# A helical minibinder on a response regulatory domain-containing protein

The surface that the binder covers is built from helices and their neighboring loops. It offers a cluster of aromatic side chains and, beside it, a polar stretch where backbone groups are open to hydrogen bonding. It belongs to a response regulatory domain-containing protein from unclassified Gemmatimonadota, and the sequence shown may be a single domain of that protein.

Target sequence: MRSSSKNVNPGSVARPQLGALRASDSGGIRGSVTSSQAKRYWGTQRVARVCQVSPATVANWIDQGHLKGHRTPTGRRRVEAADLVEFLKVHEMAVPSDLRSENGTMMVVVVEDDVGYLEALLRTLERADLDIDVVETTNGVDALLEIGRVRPTVILLDYSLPDLNARQVLERLLEPGRKLDAEVIVVTGGVRDDEAASLRKLGVKTIVNKADGISAVVEALRQALQRRKAA

Starting minibinder, 77 residues: NKLKRKLKKKVRKALRKLSKKNKGKAKHKDYFKVLMKQIRKLWKENKGNKDKKKIQRAVRAAQKLFDTEVKKIEKKR

Modelled complex:
């Protein structure tokens, strides 16, 4: 169990965690290898909702061998998340972000060029025992590539990046016609009122000042994850 | 019933076209890709249709037709 209640953290109960995993990575290497790798299985109703068909149609796909699946001892059909992702890709269907994460772990992309700050943030996230998989990046171009690849649930975006400024990144993420089902949290060392207004015009709902400490960033992320679980 | 008939007709036509093109040698998974293409087109054409169960019933009928038609094609091989 990776999720923990807000009231019992930090340090109350440690699962076999992602340890030195993603927190020690630099340059965008994923730390998902240290996440719990318990396989995640979907029933036909959930698969049907994703594929926009009836559960009976999903059952037929499984019975005919088009979608790899198995039966539980009570005879219920189950599909491993990885097999569903492959099926969706082969048939050019959208892969929802919660399916993209291994075993239902929510994906978070962190964009921060200050390696010291990034390391401290990742260490704090690890101690917070959030049920997330983190992909870290240190510039705007890599951020866009990783966001497209992993389709994260939440993006922690530093405003000051060395190549693209955060406005340019946000404009591409929020373009009309692109469906980005991720919440963006902007993290900044300071922002003028006009800059904050500009970010809010782009649809950013959460702006966190680095001066308020890393714990404020982690709390904003926790709240965003809770909102996404409730949806 | 109109949506169901239209989808079934499109699927039957596409399956027979693939069978003729490959002289009956196409694999089962290739026929299934044809079915899935027609399902995606149906959803595109019916974007915003609030009666999702009607669309799902049409897809189920097309799936049954697919099963029958492919069995006929594979039996002739």
């Amino acid at each position: 169990m990776r999720s923990s209640s807000k009231n019992v953290n930090p340090g109350s109960v440690a699962r076999p965690q992602l340890g030195a995993l993603r927190a020690s990575d630099s340059g965008g290497i994923r730390g998902s290898v240290t996440s719990s790798q318990a396989k995640r299985y979907w029933g036909t109703q959930r698969v049907a909702r994703v594929c926009q068909v009836s559960p009976a149609t999903v059952a037929n796909w499984i019975d005919q061998g088009h979608l790899k699946g198995h039966r539980t001892p009570t005879g219920r059909r189950r599909v491993e998340a990885a097999d569903l992702v492959e099926f969706l890709k082969v048939h050019e269907m959208a892969v929802p972000s919660d399916l993209r994460s291994e075993n239902g772990t929510m994906m978070v992309v962190v964009v921060e060029d200050d390696v010291g700050y990034l390391e401290a943030l990742l260490r704090t996230l690890e101690r917070a025992d959030l049920d997330i998989d983190v992909v870290e990046t240190t510039n705007g171009v890599d951020a866009l590539l990783e966001i497209g690849r992993v389709r994260p649930t939440v993006i922690l975006l530093d405003y000051s990046l060395p190549d693209l400024n955060a406005r340019q990144v946000l404009e591409r993420l929020l373009e009309p016609g692109r469906k980005l089902d991720a919440e963006v949290i902007v993290v900044t060392g300071g922002v003028r009122d006009d800059e904050a207004a500009s970010l809010r015009k782009l649809g950013v709902k959460t702006i966190v000042n680095k001066a308020d400490g890393i714990s404020a960033v982690v709390e904003a992320l926790r709240q965003a994850l809770q909102r996404r679980k409730a949806a | 019933n109109k949506l169901k008939r239209k989808l079934k007709k499109k699927v039957r036509k596409a399956l027979r076209k693939l069978s003729k093109k490959n002289k009956g040698k196409a694999k089962h998974k290739d026929y299934f890709k044809v079915l899935m293409k027609q399902i995606r087109k149906l959803w595109k054409e019916n974007k915003g249709n609030k009666d999702k169960k009607k669309i799902q019933r049409a897809v189920r009928a097309a799936q049954k037709l697919f099963d029958t038609e492919v069995k006929k094609i594979e039996k002739k091989r």

All structures and effects on binding described here are computed, and none has been tested by experiment.

The starting binder meets the target with its second and third helices. On helix 2, Phe32 and Met36 lie against target Trp61, Phe87 and His91, while Arg40 forms a salt bridge with target Glu92. Helix 3 runs past target Val53 and Asn60. Each trial modifies the best design so far, called the reference, and is judged against it. Substitutions are always in the binder, and target residues are marked as such.

## The polar stretch and the aromatic cluster

Trial 1 puts arginine in place of Trp43, threonine in place of Gln56 and aspartate in place of Arg60. Against the target, this variant is predicted to perform better than the starting design.

Arg43 keeps the tryptophan's hydrogen bond to the backbone of target Gln52 and adds another to that of target Cys51. Thr56 rests on target Val53, as the glutamine does. Where Arg60 only grazes the surface, Asp60 hydrogen-bonds to target Ser54 and Thr57, plausibly because a short carboxylate suits their hydroxyls and the nearby backbone. Binder Gln63 shifts from target Asn60 to target Thr57, and Met36 leaves target Phe87. The substitutions cannot be credited separately, and all three are carried forward.

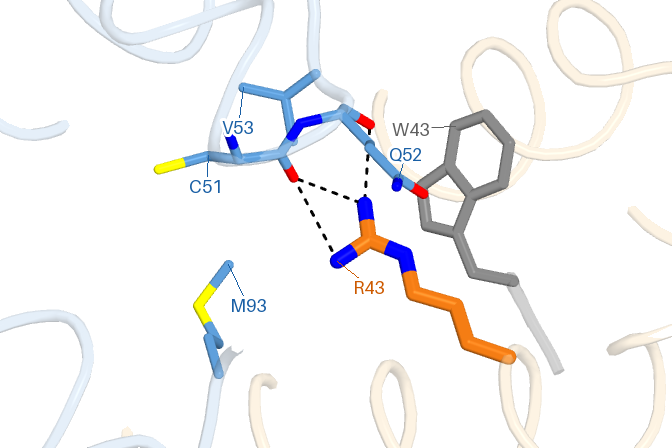
Arginine (orange) in place of Trp43 (gray), with target Cys51, Gln52, Val53 and Met93 in blue. Throughout, dashed lines are the polar contacts of just the one model drawn; the discussion ignores those that don't recur across predictions.

In trial 2, with glutamine in place of Met36 on helix 2, predicted binding falls. Methionine lies against target Trp61, His91 and Met93, whereas glutamine retains only the histidine. The side chains are similar in length, which suggests that a polar amide is a poor match for this largely nonpolar spot. Met36 stays.

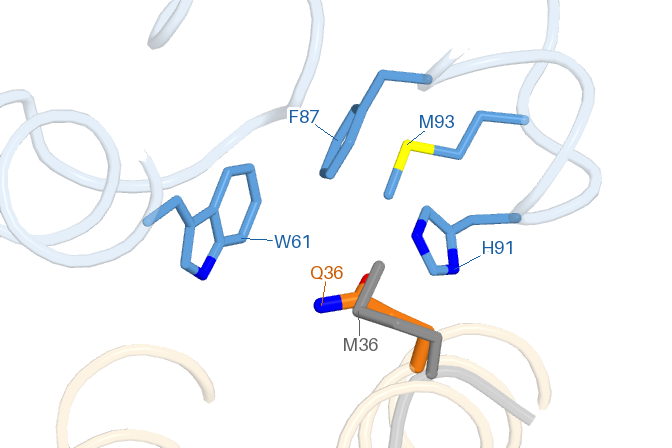
Glutamine in place of Met36, with target Trp61, Phe87, His91 and Met93.

Trial 3 combines glutamate in place of Phe32, tryptophan in place of Met36 and aspartate in place of Gln63. Modeling says that the interface weakens greatly. All three original residues touch target Trp61, but the variant has no reliable placement from which to read new contacts. Charge and extra bulk beside the aromatic cluster are possible causes, and the reference stands.

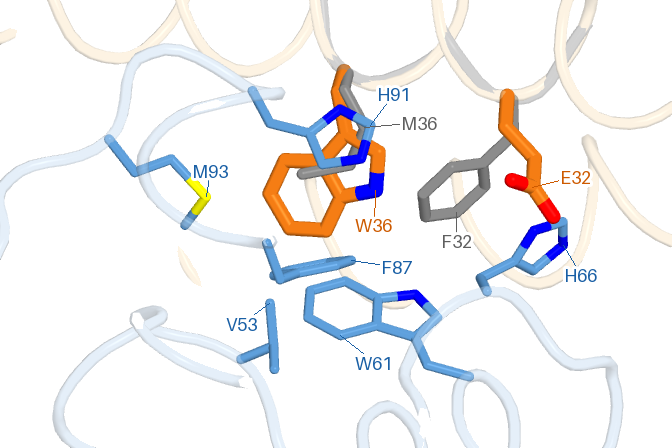
Tryptophan in place of Met36 and glutamate in place of Phe32, laid onto the earlier design's pose near target Trp61, His66, Phe87 and His91.

Trial 4 places lysine at Arg43 and phenylalanine at Gln63. Relative to the reference, the variant is expected to bind far worse, and it is set aside. Its bound arrangement is uncertain. Phenylalanine cannot reproduce the glutamine's hydrogen bond to target Trp61, and lysine may bridge the backbone of target Cys51 and Gln52 less well than arginine, so either could contribute.

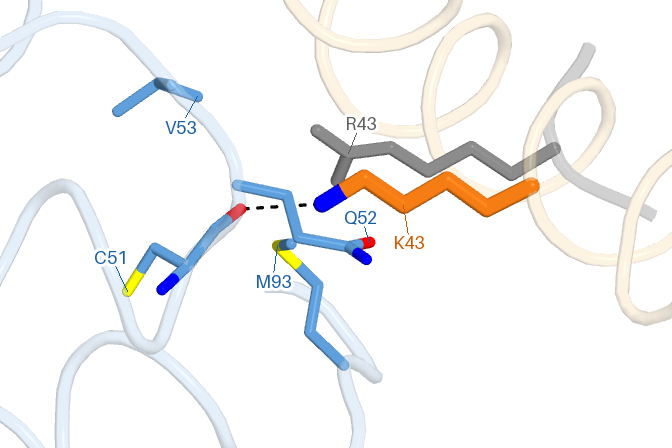
Lysine in place of Arg43, with target Cys51, Gln52, Val53 and Met93.

Trial 5 introduces leucine in place of Phe32, serine in place of Asp60 and glutamine in place of Asp67. The computed effect on binding is a large reduction, and none is kept. In the reference, these positions engage the aromatic cluster, target Ser54 and Thr57, and target Asn60 and Gln64, respectively. No dependable complex emerges to show which disturbance matters most.

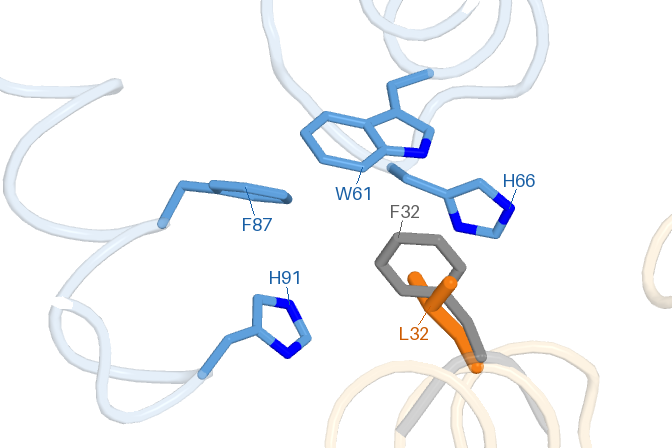
Leucine in place of Phe32, laid onto the earlier design's pose beside target Trp61, His66, Phe87 and His91.

## Around target Gln64 and His66

Trial 6 puts lysine in place of His28 and methionine in place of Asp67. This binder is predicted to hold the target more tightly. Lys28, on helix 2, stays against target His66 but directs its hydrogen bond to target Gln64 instead. On helix 3, Met67 gives up the aspartate's hydrogen bonds to target Asn60 and Gln64 and lies along the asparagine. The changes may be complementary, with lysine taking over a partner that position 67 releases. Both enter the reference.

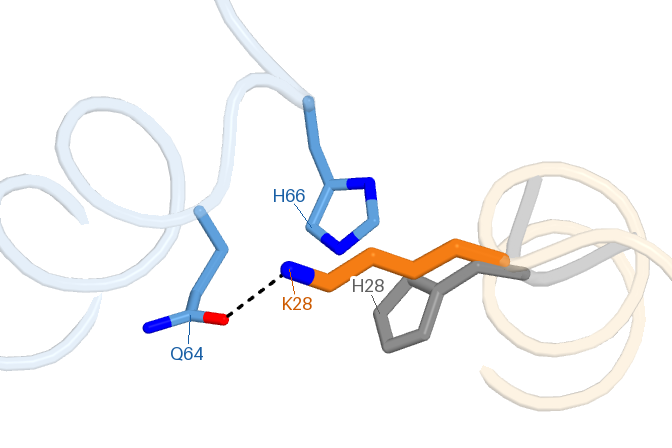
Lysine in place of His28, with target Gln64 and His66.

Trial 7 brings serine in place of Phe32, glutamate in place of Met36 and tryptophan in place of Phe66. The modeled variant performs far worse than the reference and is dropped. It cannot be positioned with confidence. A small hydroxyl and a carboxylate are probably poor replacements for the nonpolar side chains covering the aromatic cluster, although enlarging Phe66, which just brushes target His66, may also matter.

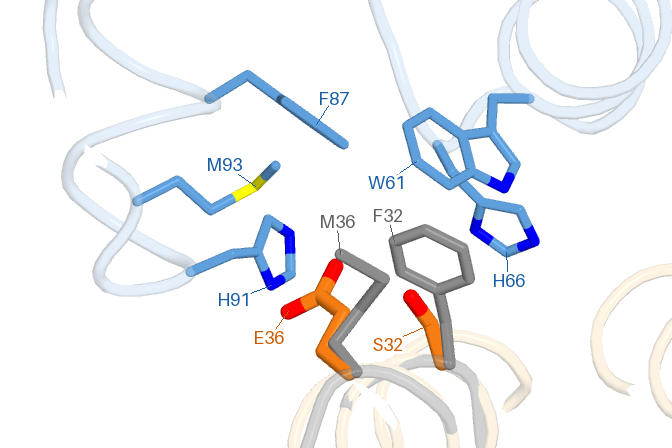
Serine in place of Phe32 and glutamate in place of Met36, laid onto the earlier design's pose near target Trp61, His66, Phe87, His91 and Met93.

In trial 8, with arginine in place of Lys28, predicted binding stays level. Arginine preserves the hydrogen bond to target Gln64 while losing the packing against target His66. Either long, positively charged donor appears to serve, and the reference keeps lysine.

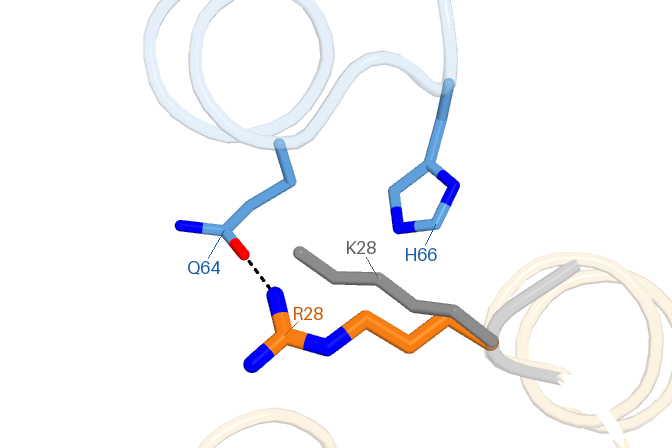
Arginine in place of Lys28, with target Gln64 and His66.

## From target Gln52 to Trp61

Trial 9 has valine in place of Lys28, tryptophan in place of Arg43 and serine in place of Thr56. The model indicates a weaker interface. Valine cannot hydrogen-bond to target Gln64, and tryptophan touches target Gln52 without the arginine's backbone bonds. Serine trades packing on target Val53 for a bond to the backbone of target Gln52. The lost polar contacts at 28 and 43 are a plausible cause, though neither is isolated. The reference is unchanged.

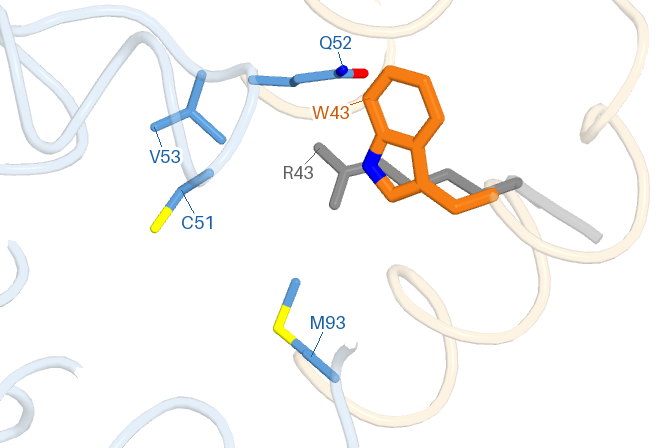
Tryptophan in place of Arg43, with target Cys51, Gln52, Val53 and Met93.

Trial 10 tests asparagine in place of Gln63 on helix 3. Relative to the reference, it is expected to bind better. The shorter amide keeps the hydrogen bond to target Trp61 and the contact with target Thr57, and now also packs against the tryptophan. Binder Met67 gains contact with target Gln64. Removing a methylene seems to give the same chemistry a closer fit, and Asn63 is carried forward.

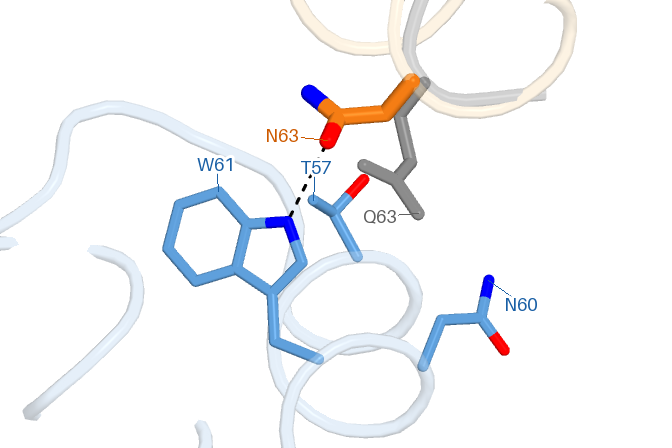
Asparagine in place of Gln63, with target Thr57, Asn60 and Trp61.

Trial 11 puts threonine in place of Val59 and glycine in place of Ala62, both on helix 3. The predicted effect is a reduction in binding, and neither is kept. Val59 lightly touches target Val53, whereas threonine hydrogen-bonds to the backbone of target Gln52. Binder Arg43 loses its own bond to that backbone, suggesting competition, and Asn63 loses its packing on target Trp61. Position 62 has no steady target contact in either form, but glycine may loosen the helix.

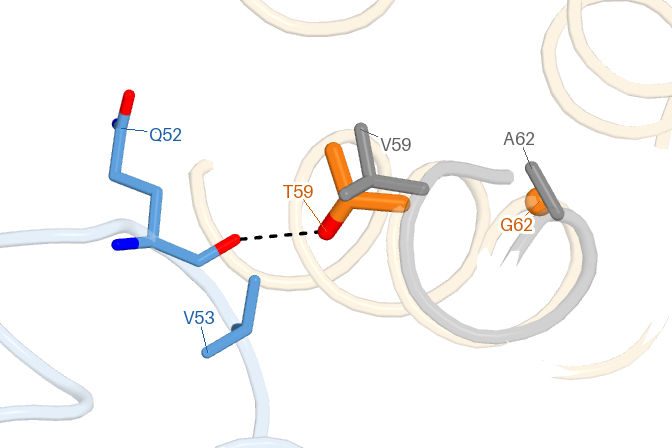
Threonine in place of Val59 and glycine in place of Ala62, with target Gln52 and Val53.

Trial 12 pairs glutamine in place of the binder's Lys52 with threonine in place of Val59. This binder is computed to hold the target more loosely. The new glutamine on helix 3 hydrogen-bonds to target Gln52, where lysine has no lasting contact. Thr59 again takes the backbone of that target residue, while Arg43 leaves the backbone of target Cys51 and Gln52 for that of target Val50 and the side chain of target Gln52. New hydrogen bonds apparently need not help when existing ones are displaced. The reference stands.

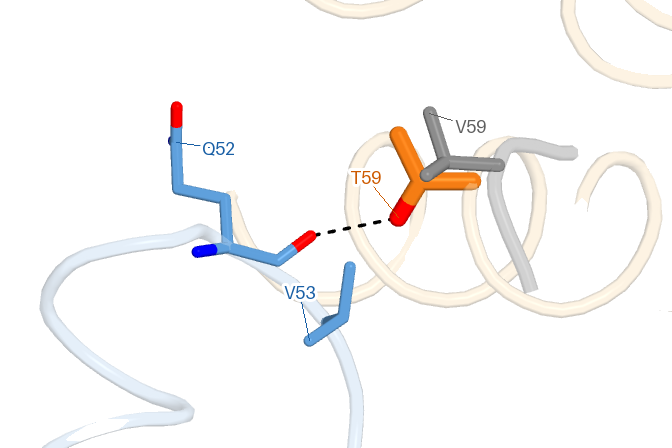
Threonine in place of Val59, with target Gln52 and Val53.

## The binder's periphery and its contact face

Trial 13 puts aspartate in place of Gly48, in a binder loop. The variant is predicted to perform on par with the reference and is not adopted. Neither residue makes steady contact with the target. Binder Met36 loses its contact with target Met93, apparently at little cost.

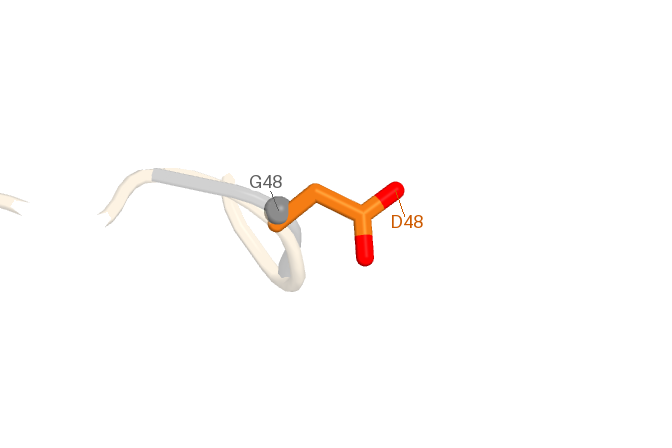
Aspartate in place of Gly48, with no target residue near enough to be drawn.

In trial 14, with arginine in place of Lys9 on helix 1 and valine in place of Ile39 on helix 2, computed binding holds level. Neither position engages the target before or after. Binder Val59 settles onto target Val53 and Asn63 loses its packing on target Trp61, so that packing alone may not explain the asparagine's advantage. Neither substitution is retained.

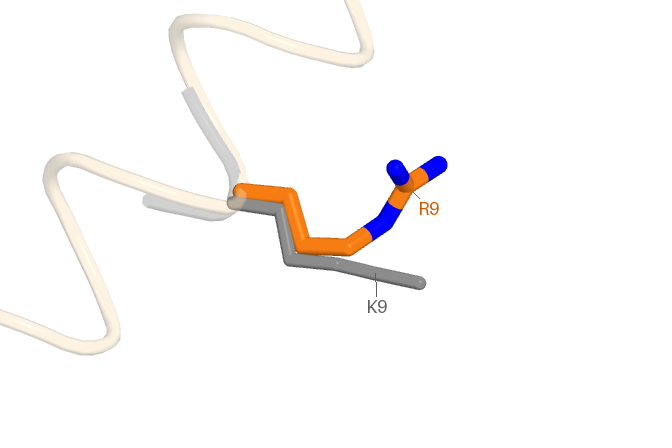
Arginine in place of Lys9, with no target residue close enough to appear.

Trial 15 combines asparagine in place of Phe32 with serine in place of Asp60. Modeling points to a much weaker interface, and the pair is discarded. No trustworthy bound structure results. The variant lacks both the ring that meets the aromatic cluster and the carboxylate that meets target Ser54 and Thr57, so the loss could arise at either site.

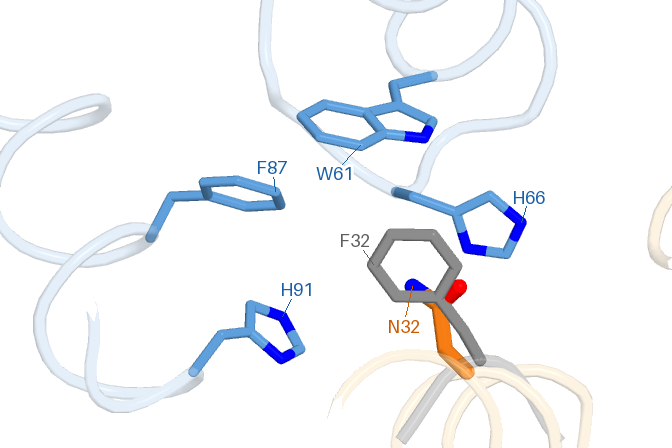
Asparagine in place of Phe32, laid onto the earlier design's pose beside target Trp61, His66, Phe87 and His91.

Trial 16 tests asparagine in place of Phe32 alone. Relative to the reference, it is predicted to bind far worse. Phenylalanine packs against target Trp61, His66, Phe87 and His91, and this substitution is enough to leave the binder without a reliable placement. A small polar amide presumably cannot replace a broad nonpolar ring. Phe32 stays, and the separate effect of serine at 60 remains unknown.

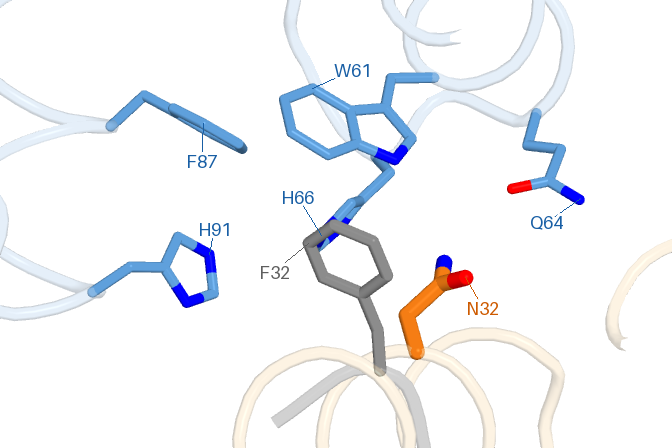
Asparagine in place of Phe32, with target Trp61, Gln64, His66, Phe87 and His91.

Trial 17 puts alanine in place of Lys47 and glutamine in place of the binder's Lys52. The predicted effect on binding is neutral, and the reference is kept. Loop position 47 has no steady target contact with either side chain, and the new glutamine only skims target Gln52.

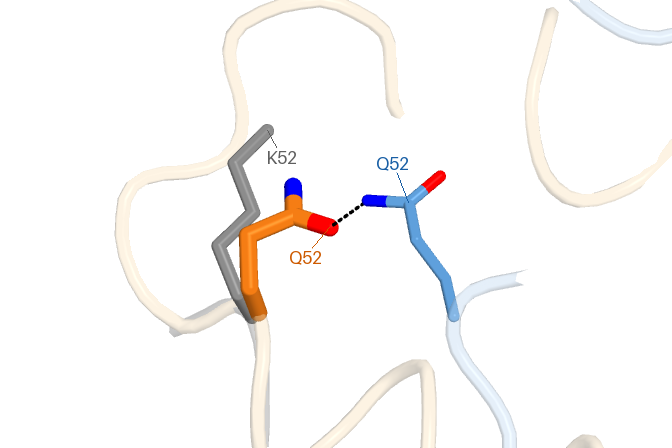
Glutamine in place of binder Lys52, with target Gln52.

Trial 18 combines methionine in place of Lys8, glutamine in place of Lys52 and threonine in place of Val59. This binder is expected to hold the target more loosely and is not adopted. Position 8, on helix 1, stays out of the interface, while the glutamine, Thr59 and Arg43 repeat the rearrangement of trial 12. Threonine is never tested alone, but it is the likeliest cause: every variant carrying it fares worse, and the glutamine is tolerated in trial 17.

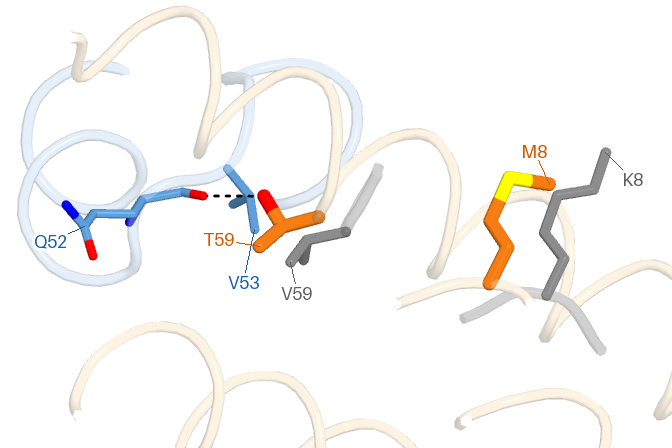
Threonine in place of Val59 and methionine in place of Lys8, with target Gln52 and Val53.

## The interface as a whole

The best design is the one from trial 10, which differs from the start by Lys28, Arg43, Thr56, Asp60, Asn63 and Met67. It is predicted to bind far better than the starting design, and its interface is modeled with confidence.

Final sequence: NKLKRKLKKKVRKALRKLSKKNKGKAKKKDYFKVLMKQIRKLRKENKGNKDKKKITRAVDAANKLFMTEVKKIEKKR

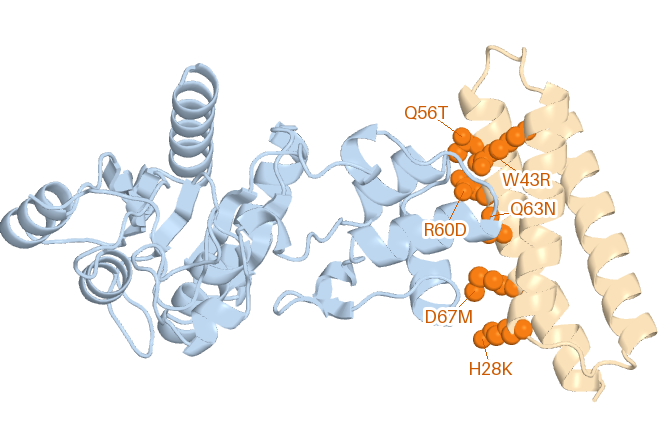
The final complex, with the target pale blue, the binder pale orange and the side chains that differ from the start as orange spheres.

The predictions favor nonpolar cover for the target's aromatic cluster, with phenylalanine at binder position 32 and methionine at 36. A polar amide at either is costly even on its own, severely so at 32. Next to them, position 63 does best with a short amide, asparagine, hydrogen-bonded to target Trp61.

Around this center, the favored design has lysine or arginine at 28 for target Gln64, arginine at 43 for the backbone of target Cys51 and Gln52, and aspartate at 60 for target Ser54 and Thr57. Threonine at 56 rests on target Val53 and bonds to the adjacent backbone, while methionine at 67 lies along target Asn60 and Gln64. Support for these choices comes mostly from grouped substitutions. Arg40 keeps its salt bridge to target Glu92 but is never varied, and Phe66 packs against target His66 but is never varied alone.

The predictions argue against charged or small polar side chains at 32 and 36, and probably against threonine at 59, where a hydroxyl appears to compete with Arg43 for the target backbone. The substitutions tried in helix 1 and the binder loop bring no predicted gain.